# Nanobody substitutions against a GIY-YIG domain-containing protein

The target was a GIY-YIG domain-containing protein from the Bacteroidota/Chlorobiota group, and the sequence used may be just one domain of it. The site centered on a strand running from hydrophobic to acidic residues, flanked by helices and loops.

Target sequence: MTKFFTYILFSAKHNKHYFGHTSNLQKRISDHNSGLSTFTKKYLPWELIYFEEFDSRAEAMKREKFFKSYLGYKWLKQNKII

Starting nanobody: QLQLVESGGGLVQAGGSMRLSCAASGFIRYQLMGWHRQAPGKQRELVAKIQFDRTDYDDSVKGRFTISRDNTKNTVYLQMNSLKVEDTAVYYCAALGIRRNTIKEYWGQGTQVTVSS

Predicted starting complex, target first:
């Protein structure tokens, strides 16, 4: 069964967070740090600091949207994830 | 390194109950934690998993088994009710976490559960 992940990357050098989802977390992190994404290439290097696993892409996408919202940001701060 | 130690296994009659515990050597609050089992001659299979409040179960154990976590004790539990002979297996605690920008699996040594009829 294919699993989906919502993840958070942190660029300590640029003090920046990146939120995404993927079905292959390890490859996606490698792709970002290899400069394969125009946006994230600008803020290398990236550290994976958090992830959650889901059974569907829809759930992972919904969680990503939550993390990008004001309430999601507060939740992440309260749980000391970011 | 995260270390996981299972306990609570043993012999139980069919229809009975048993609770397994998995003690972790570090914080597990954010980790995806799970129980797997391996019966003789079979492949290891996921039984239950937990991350925060989200739980998921193999269909064969739904309604009978409950996974839970006590973050203050860094311990994950598997409450097994209405046990069947088919539940006989070695049960392993597992965690999926982050180490040095990679995903890392951590496994315990396992605890035997034997259900007699």
């Amino acid at each position: 069964m294919t699993k989906f992940f919502t993840y958070i990357l942190f660029s300590a050098k640029h003090n920046k967070h990146y939120f995404g989802h993927t079905s292959n977390l390890q490859k996606r992190i490698s792709d970002h740090n290899s400069g394969l994404s125009t946006f994230t290439k600008k803020y290398l290097p990236w550290e994976l600091i958090y992830f959650e696993e889901f059974d569907s892409r829809a759930e992972a996408m919904k969680r990503e949207k939550f993390f990008k919202s004001y309430l999601g940001y507060k939740w992440l701060k309260q749980n000391k994830i970011i | 390194q995260l270390q996981l130690v299972e306990s609570g296994g043993g012999l139980v009659q069919a229809g009975g109950s048993m609770r397994l515990s998995c003690a972790a050597s570090g914080f597990i609050r954010y980790q995806l934690m799970g129980w797997h089992r391996q019966a003789p001659g079979k492949q290891r299979e996921l039984v239950a998993k937990i991350q925060f409040d989200r739980t998921d179960y193999d269909d064969s154990v739904k309604g009978r088994f409950t996974i839970s976590r006590d973050n203050t004790k860094n311990t994950v539990y598997l409450q097994m009710n209405s046990l069947k002979v088919e539940d006989t297996a070695v049960y392993y605690c597992a965690a999926l976490g982050i180490r040095r920008n990679t995903i890392k699996e951590y496994w315990g040594q396992g605890t035997q559960v034997t259900v007699s009829s």

Nothing was measured in a lab: every structure and outcome here was a computed prediction. Numbering is sequential along each chain and follows no antibody scheme.

At the start, the binder's CDR1 reached target Y50, N79 and I81, CDR2 met the acidic E52, E53 and D55, and CDR3 covered L48 through F51 and the helix carrying L25 and Q26. Each variant was built on and compared with the baseline, the best design so far, which changed only when a variant ranked higher.

## R to D at position 54, I to V at position 103

This variant was a far poorer predicted binder, and it could not be placed reliably on the target. In the baseline, CDR2's R54 formed a salt bridge with target E52, and CDR3's I103 rested against target L25. Aspartate could repel E52 and valine has less reach, but neither effect was isolated.

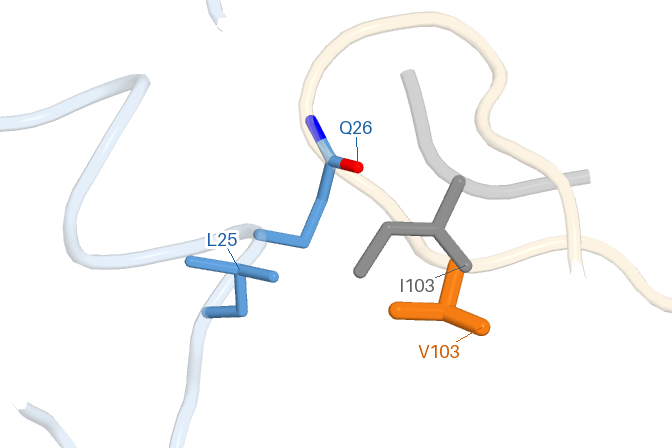
I to V at position 103, overlaid on the earlier pose near target L25 and Q26, with the old side chain gray, the new one orange and target residues blue. Each close-up shows one of several predicted models, with close polar atoms joined by dashes; the text goes by what most predictions agree on, which may be fewer bonds.

## I to L at position 98

Predicted affinity fell with this lone CDR3 substitution. Isoleucine had covered target L48, I49, Y50 and F51. Leucine lost Y50, although binder N101 gained contact with target I29. Since the side chains are isomers, the strand probably suited isoleucine's branching close to the backbone.

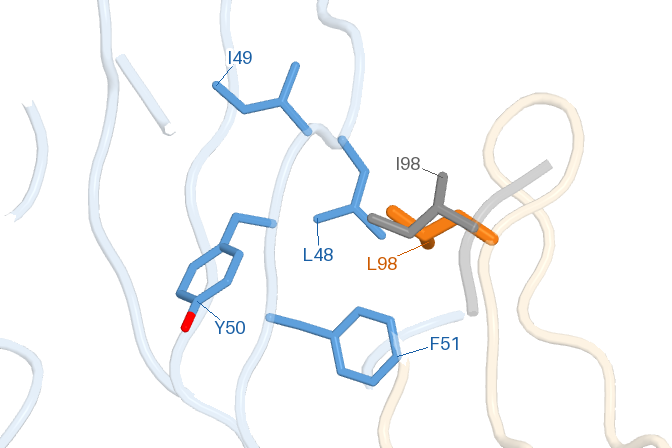
I to L at position 98, beside target L48, I49, Y50 and F51.

## Y to R at position 30, Q to T at position 51, F to W at position 52

These CDR1 and CDR2 substitutions ranked lower together. Binder R30 traded tyrosine's contacts for a hydrogen bond to the target K80 backbone, while W52 stayed against target Y50 and W75. The shorter T51 lost glutamine's hydrogen bonds to the backbone of target F51 and E53, plausibly part of the cost.

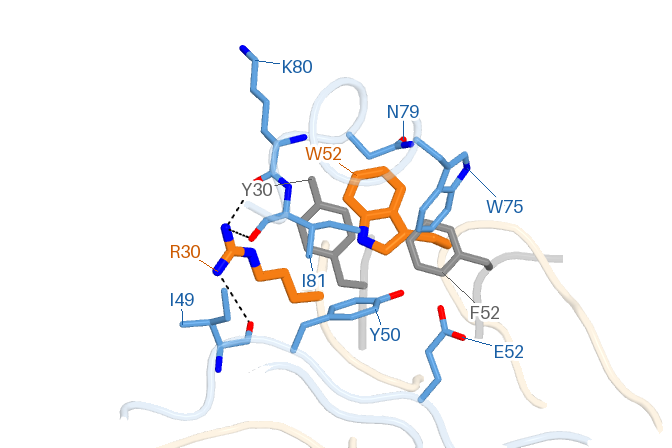
F to W at position 52 and Y to R at position 30, near target Y50, W75 and K80.

## R to Y at position 29, I to Y at position 103

With both tyrosines, the design was expected to be a much weaker binder, and its pose was uncertain. CDR1's R29 had hydrogen bonded to target N79. A ring at position 103 may have been too bulky beside target L25, though either substitution could have been responsible.

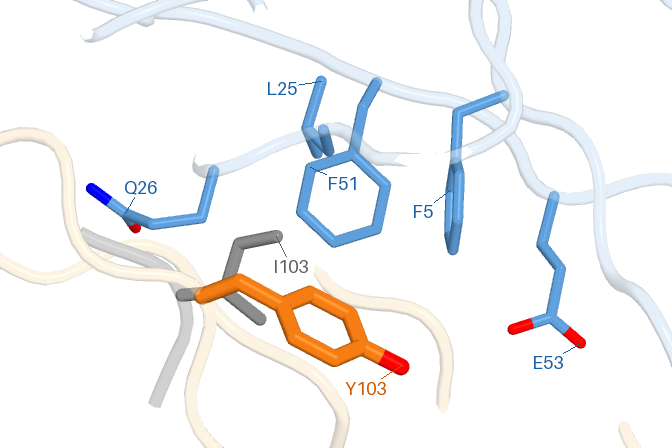
I to Y at position 103, near target F5, L25 and F51.

## F to N at position 52, I to Y at position 98, T to A at position 102

The result was a poorer predicted binder. Binder N52 replaced packing against target Y50 and W75 with hydrogen bonds to Y50 and E52. In CDR3, Y98 bonded to the target I49 backbone but lost Y50, and A102 only grazed target Q26. Binder R54 also lost its salt bridge. The new hydrogen bonds apparently did not repay these losses.

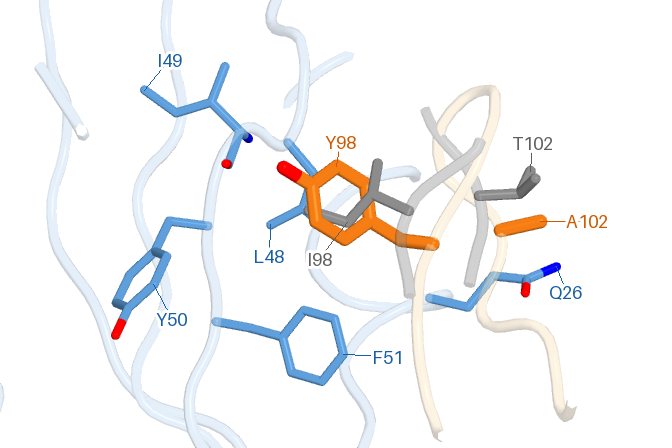
I to Y at position 98 and T to A at position 102, near target Q26 and L48 through F51.

## Y to L at position 30, R to M at position 54

Predicted affinity was about unchanged. Binder L30 made no lasting contact, but its neighbor Q31 settled against target Y50 and F51. M54 gave up the salt bridge to target E52 while packing against E52, F54 and R63. Removing a positive charge near R63 may have offset that loss.

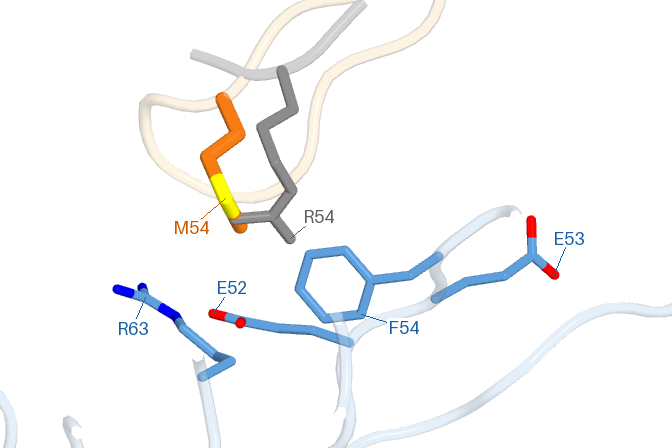
R to M at position 54, among target E52, E53, F54 and R63.

## R to W at position 29, Y to W at position 30, K to Y at position 49

This aromatic trio ranked far lower and gave no dependable pose. CDR2's K49 had formed salt bridges with target E53 and D55, which tyrosine cannot do. Lost charge pairing and crowding by adjacent CDR1 tryptophans were both possible causes.

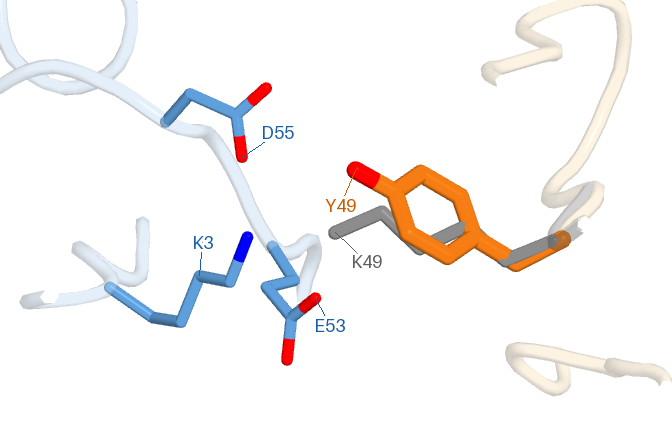
K to Y at position 49, overlaid on the earlier pose near target K3, E53 and D55.

## F to N at position 52, L to T at position 96, I to L at position 98

Together these lowered predicted affinity. Binder N52 again exchanged aromatic packing for hydrogen bonds, and L98 again missed target Y50, while T96 in CDR3 kept contact with target F51. Leucine at 98 had been unfavorable alone, so the other two could not be judged separately.

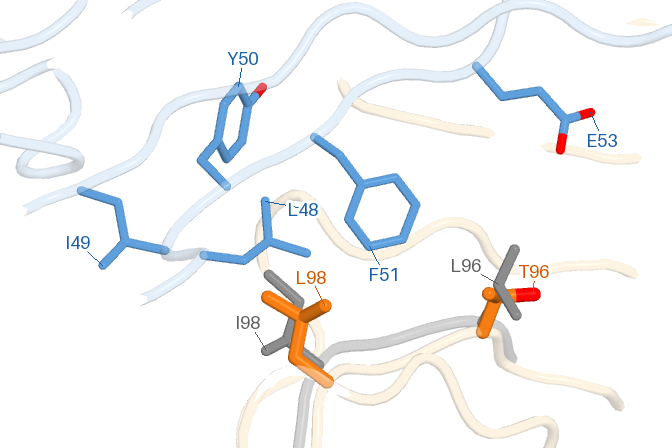
I to L at position 98 and L to T at position 96, along target L48 through F51 and E53.

## Y to N at position 30, G to V at position 97, T to Y at position 102

This variant was expected to be a weaker binder. Its N30 only brushed target Y50 and N79. In CDR3, V97 found no stable partner, Y102 scarcely reached target Q26, and L96 came off target F51. Replacing a flexible glycine may have reshaped the loop.

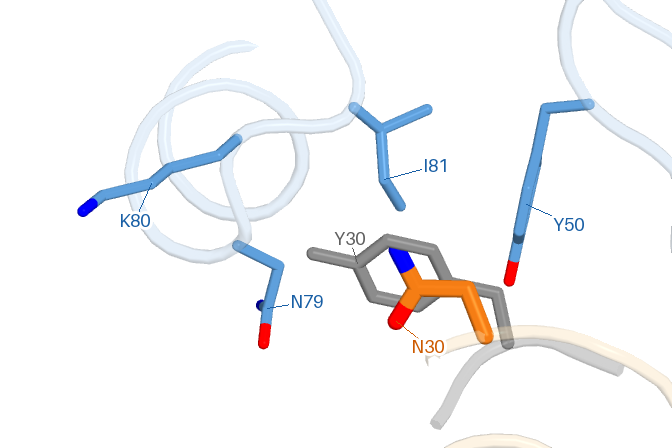
Y to N at position 30, near target Y50, N79, K80 and I81.

## L to I at position 96, I to Q at position 98, T to Y at position 102

Predicted affinity fell sharply with these CDR3 substitutions, and no trustworthy pose emerged. The original residues had covered target L48 through F51 and Q26. Polar glutamine on the hydrophobic stretch was a reasonable suspect, though it was not tested alone.

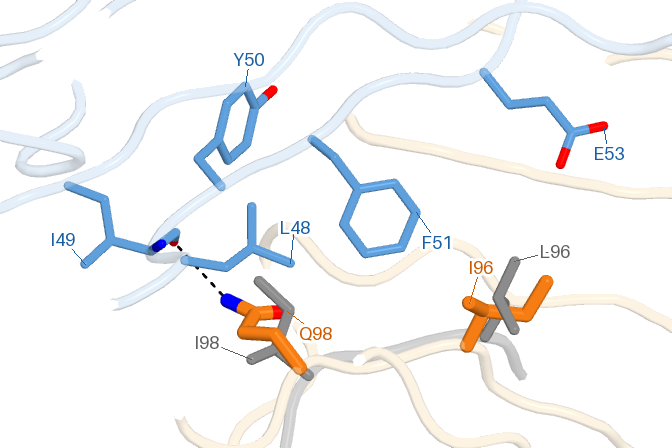
I to Q at position 98 and L to I at position 96, near target L48 through F51 and E53.

## L to K at position 96

This single CDR3 substitution gave a better predicted binder and became the baseline. Leucine had leaned on target F51, whereas lysine formed a salt bridge with target E53. Binder N101 and I103 gained packing against target I29 and F5 respectively, while Q51 lost its bond to the target E53 backbone. A long, positive side chain seemed to suit this boundary between hydrophobic and acidic surface.

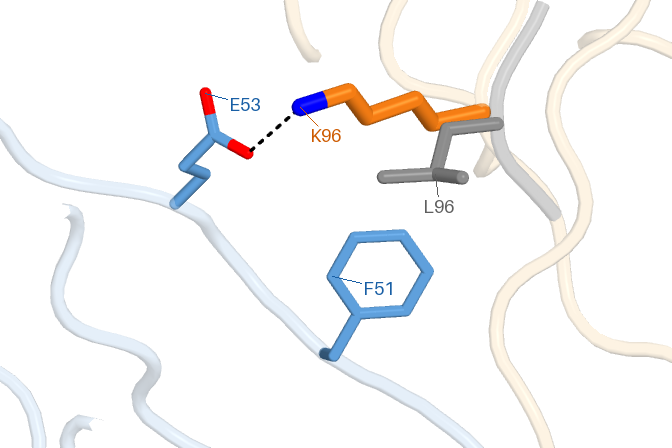
L to K at position 96, beside target F51 and E53.

## Y to N at position 30

On its own, this CDR1 substitution ranked about level with the baseline and was not kept. Tyrosine had hydrogen bonded to the backbone of target N79 and K80 and touched I81, while asparagine made only glancing contacts. The tyrosine therefore seemed to contribute less than its contacts suggested.

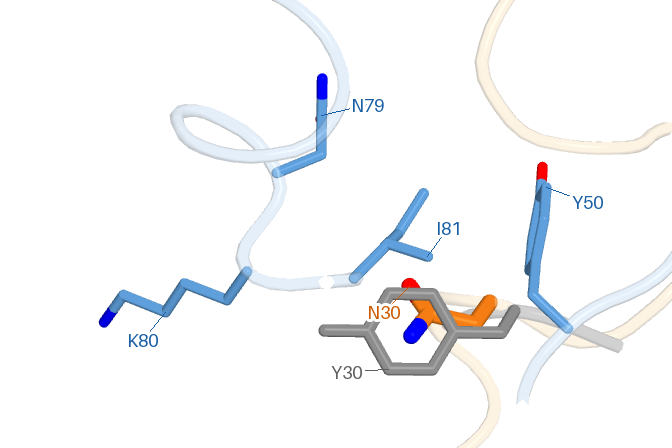
Y to N at position 30, beside target Y50, N79, K80 and I81.

## D to K at position 56, R to V at position 99, I to L at position 103

Predicted affinity rose, and all three substitutions entered the baseline. In CDR2, D56 had sat near the like-charged target D55, and lysine made a salt bridge there instead. Binder position 99 had no persistent contact before or after, and L103 kept isoleucine's packing against target F5, L25 and F51. Binder L32 and K96 also picked up target F51. The charge reversal was the likeliest explanation, but it was not isolated.

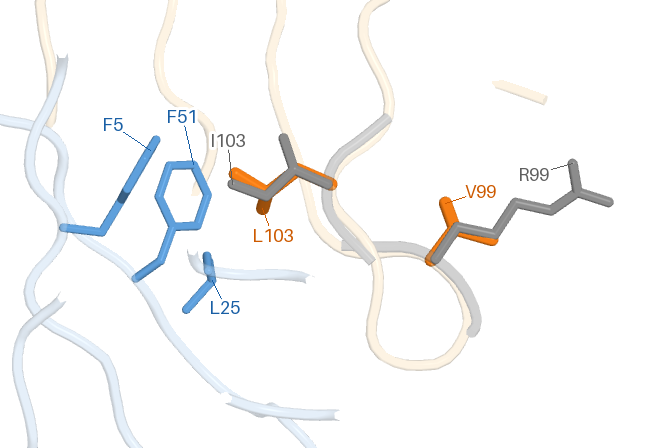
I to L at position 103 and R to V at position 99, with target F5, L25 and F51.

## R to N at position 100

The ranking hardly moved, so the baseline kept arginine. Neither side chain engaged the target consistently, which probably explained why this CDR3 position tolerated losing its charge.

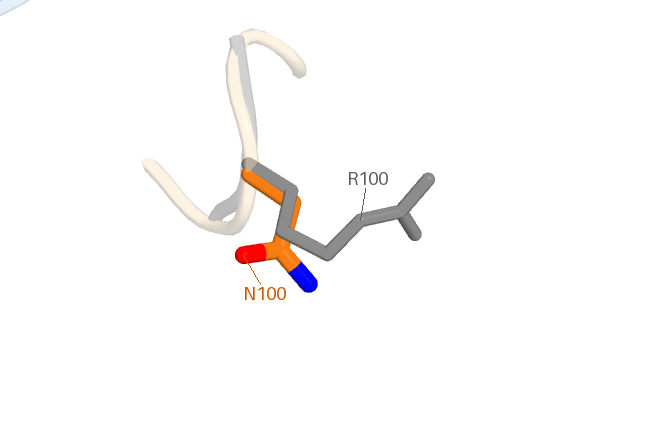
R to N at position 100, with no target residue close enough to draw.

## K to R at position 96

Arginine here made a far poorer predicted binder. Like lysine, it lay against target F51 and formed a salt bridge with E53. Elsewhere, binder L32 lost target F51 and the L103 backbone gained a hydrogen bond to target Q26. These small differences did not explain so large a drop.

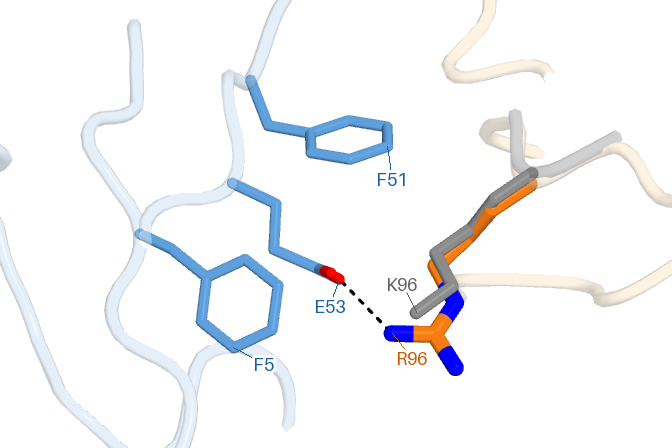
K to R at position 96, near target F5, F51 and E53.

## F to R at position 52, L to W at position 103

The pair ranked far lower. Binder R52 stayed on target Y50, W75 and N79 and hydrogen bonded to N79, but lost I81. W103 kept target F5 and F51 but lost L25, and binder R54 and K96 also shed packing. Charge on an aromatic patch, excess bulk at 103, or both may have disturbed the fit.

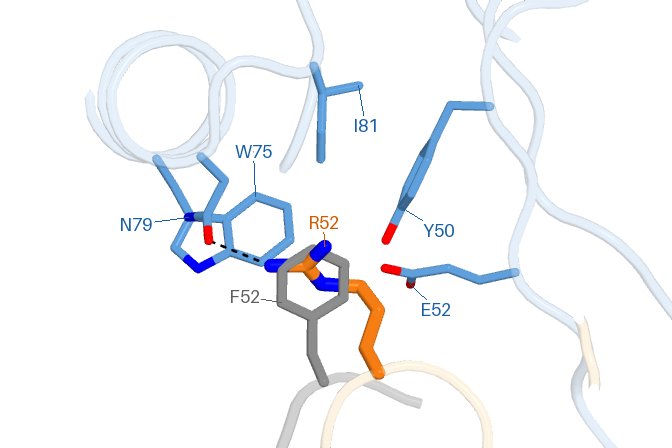
F to R at position 52, among target Y50, W75, N79 and I81.

## Y to N at position 30, L to H at position 32, N to K at position 101

A much weaker binder was expected from this combination. In CDR1, N30 and H32 both hydrogen bonded to the target F51 backbone, but H32 lost leucine's contact with target E53. In CDR3, N101 had touched target I29 and bonded to the backbone of W46 and L48. Lysine abandoned these for a salt bridge with target E47. Asparagine at 30 had been neutral earlier, pointing toward position 32 or 101.

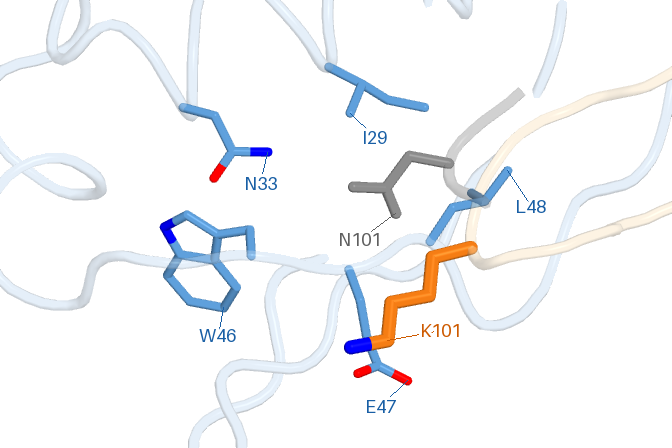
N to K at position 101, near target I29, W46, E47 and L48.

## N to R at position 101

Predicted affinity fell. Arginine also paired with target E47 at the expense of the backbone hydrogen bonds and I29 contact, and binder T102 came away from target Q26. A short amide matched to the target backbone appeared to be worth more here than a salt bridge.

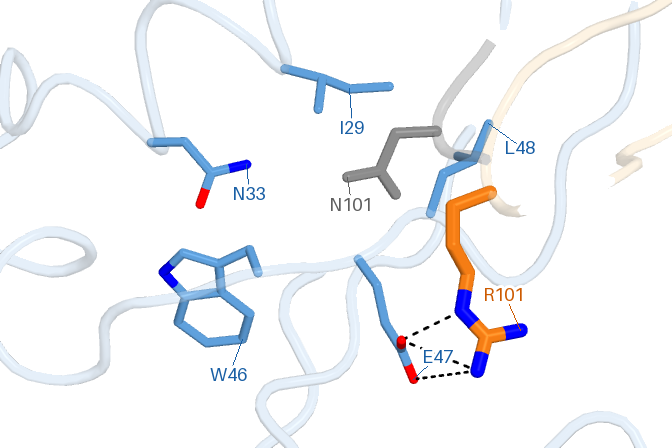
N to R at position 101, near target I29, W46, E47 and L48.

## F to I at position 52, T to I at position 55

This CDR2 pair ranked higher and became the baseline. Binder I52 held target Y50, W75 and N79 but not I81, while position 55 still had no stable contact. Binder D53 gained packing and a hydrogen bond with target W75, and Y30 bonded to the target K80 backbone. Binder R29 lost its bond to target N79, and K49 its salt bridge to target D55. A smaller residue at 52 may have let the loop settle against W75, but a contribution from I55 could not be excluded.

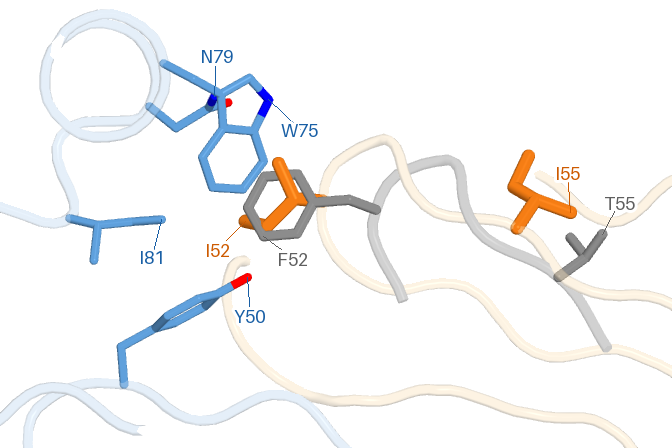
F to I at position 52 and T to I at position 55, with target Y50, W75, N79 and I81.

## The final design and what this target wants

That last variant was the best overall, ranking far higher than the start with a confidently predicted interface. It carried I52, I55, K56, K96, V99 and L103.

Final nanobody: QLQLVESGGGLVQAGGSMRLSCAASGFIRYQLMGWHRQAPGKQRELVAKIQIDRIKYDDSVKGRFTISRDNTKNTVYLQMNSLKVEDTAVYYCAAKGIVRNTLKEYWGQGTQVTVSS

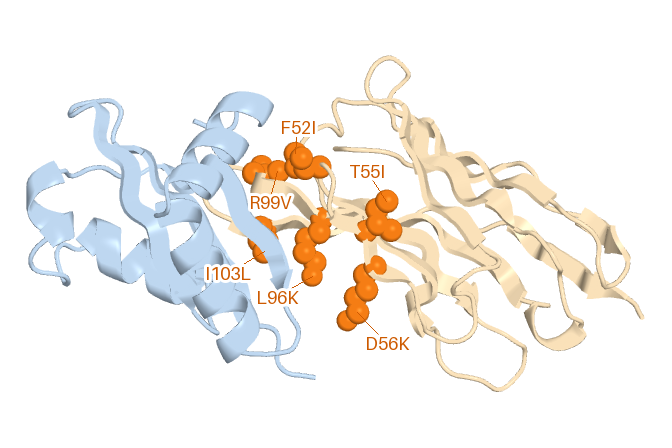
The final complex, with the target pale blue, the binder pale orange and side chains that differ from the start as orange spheres.

The predictions favor medium-sized hydrophobic side chains on the target's nonpolar patches: isoleucine at 98 along target L48 through F51, leucine or isoleucine at 103 against F5, L25 and F51, and isoleucine at 52 against Y50 and W75. Variants with polar residues at 52 or 98, or large rings at 103, ranked lower, though always alongside other substitutions.

Along the acidic stretch, they favor lysines at 49 and 96 facing target E53 and at 56 facing D55. Binder R54 paired with target E52, although a variant with methionine there held level. They also favor amides that bond to the target backbone, N101 most clearly and Q51 more tentatively. Positions 30 and 100 looked comparatively tolerant.

The predictions argue against acidic side chains facing target E52 or D55, and against trading the backbone bonds of binder N101 for a salt bridge. Even conservative substitutions need checking, since leucine at 98 lowered predicted affinity and arginine at 96 lowered it greatly.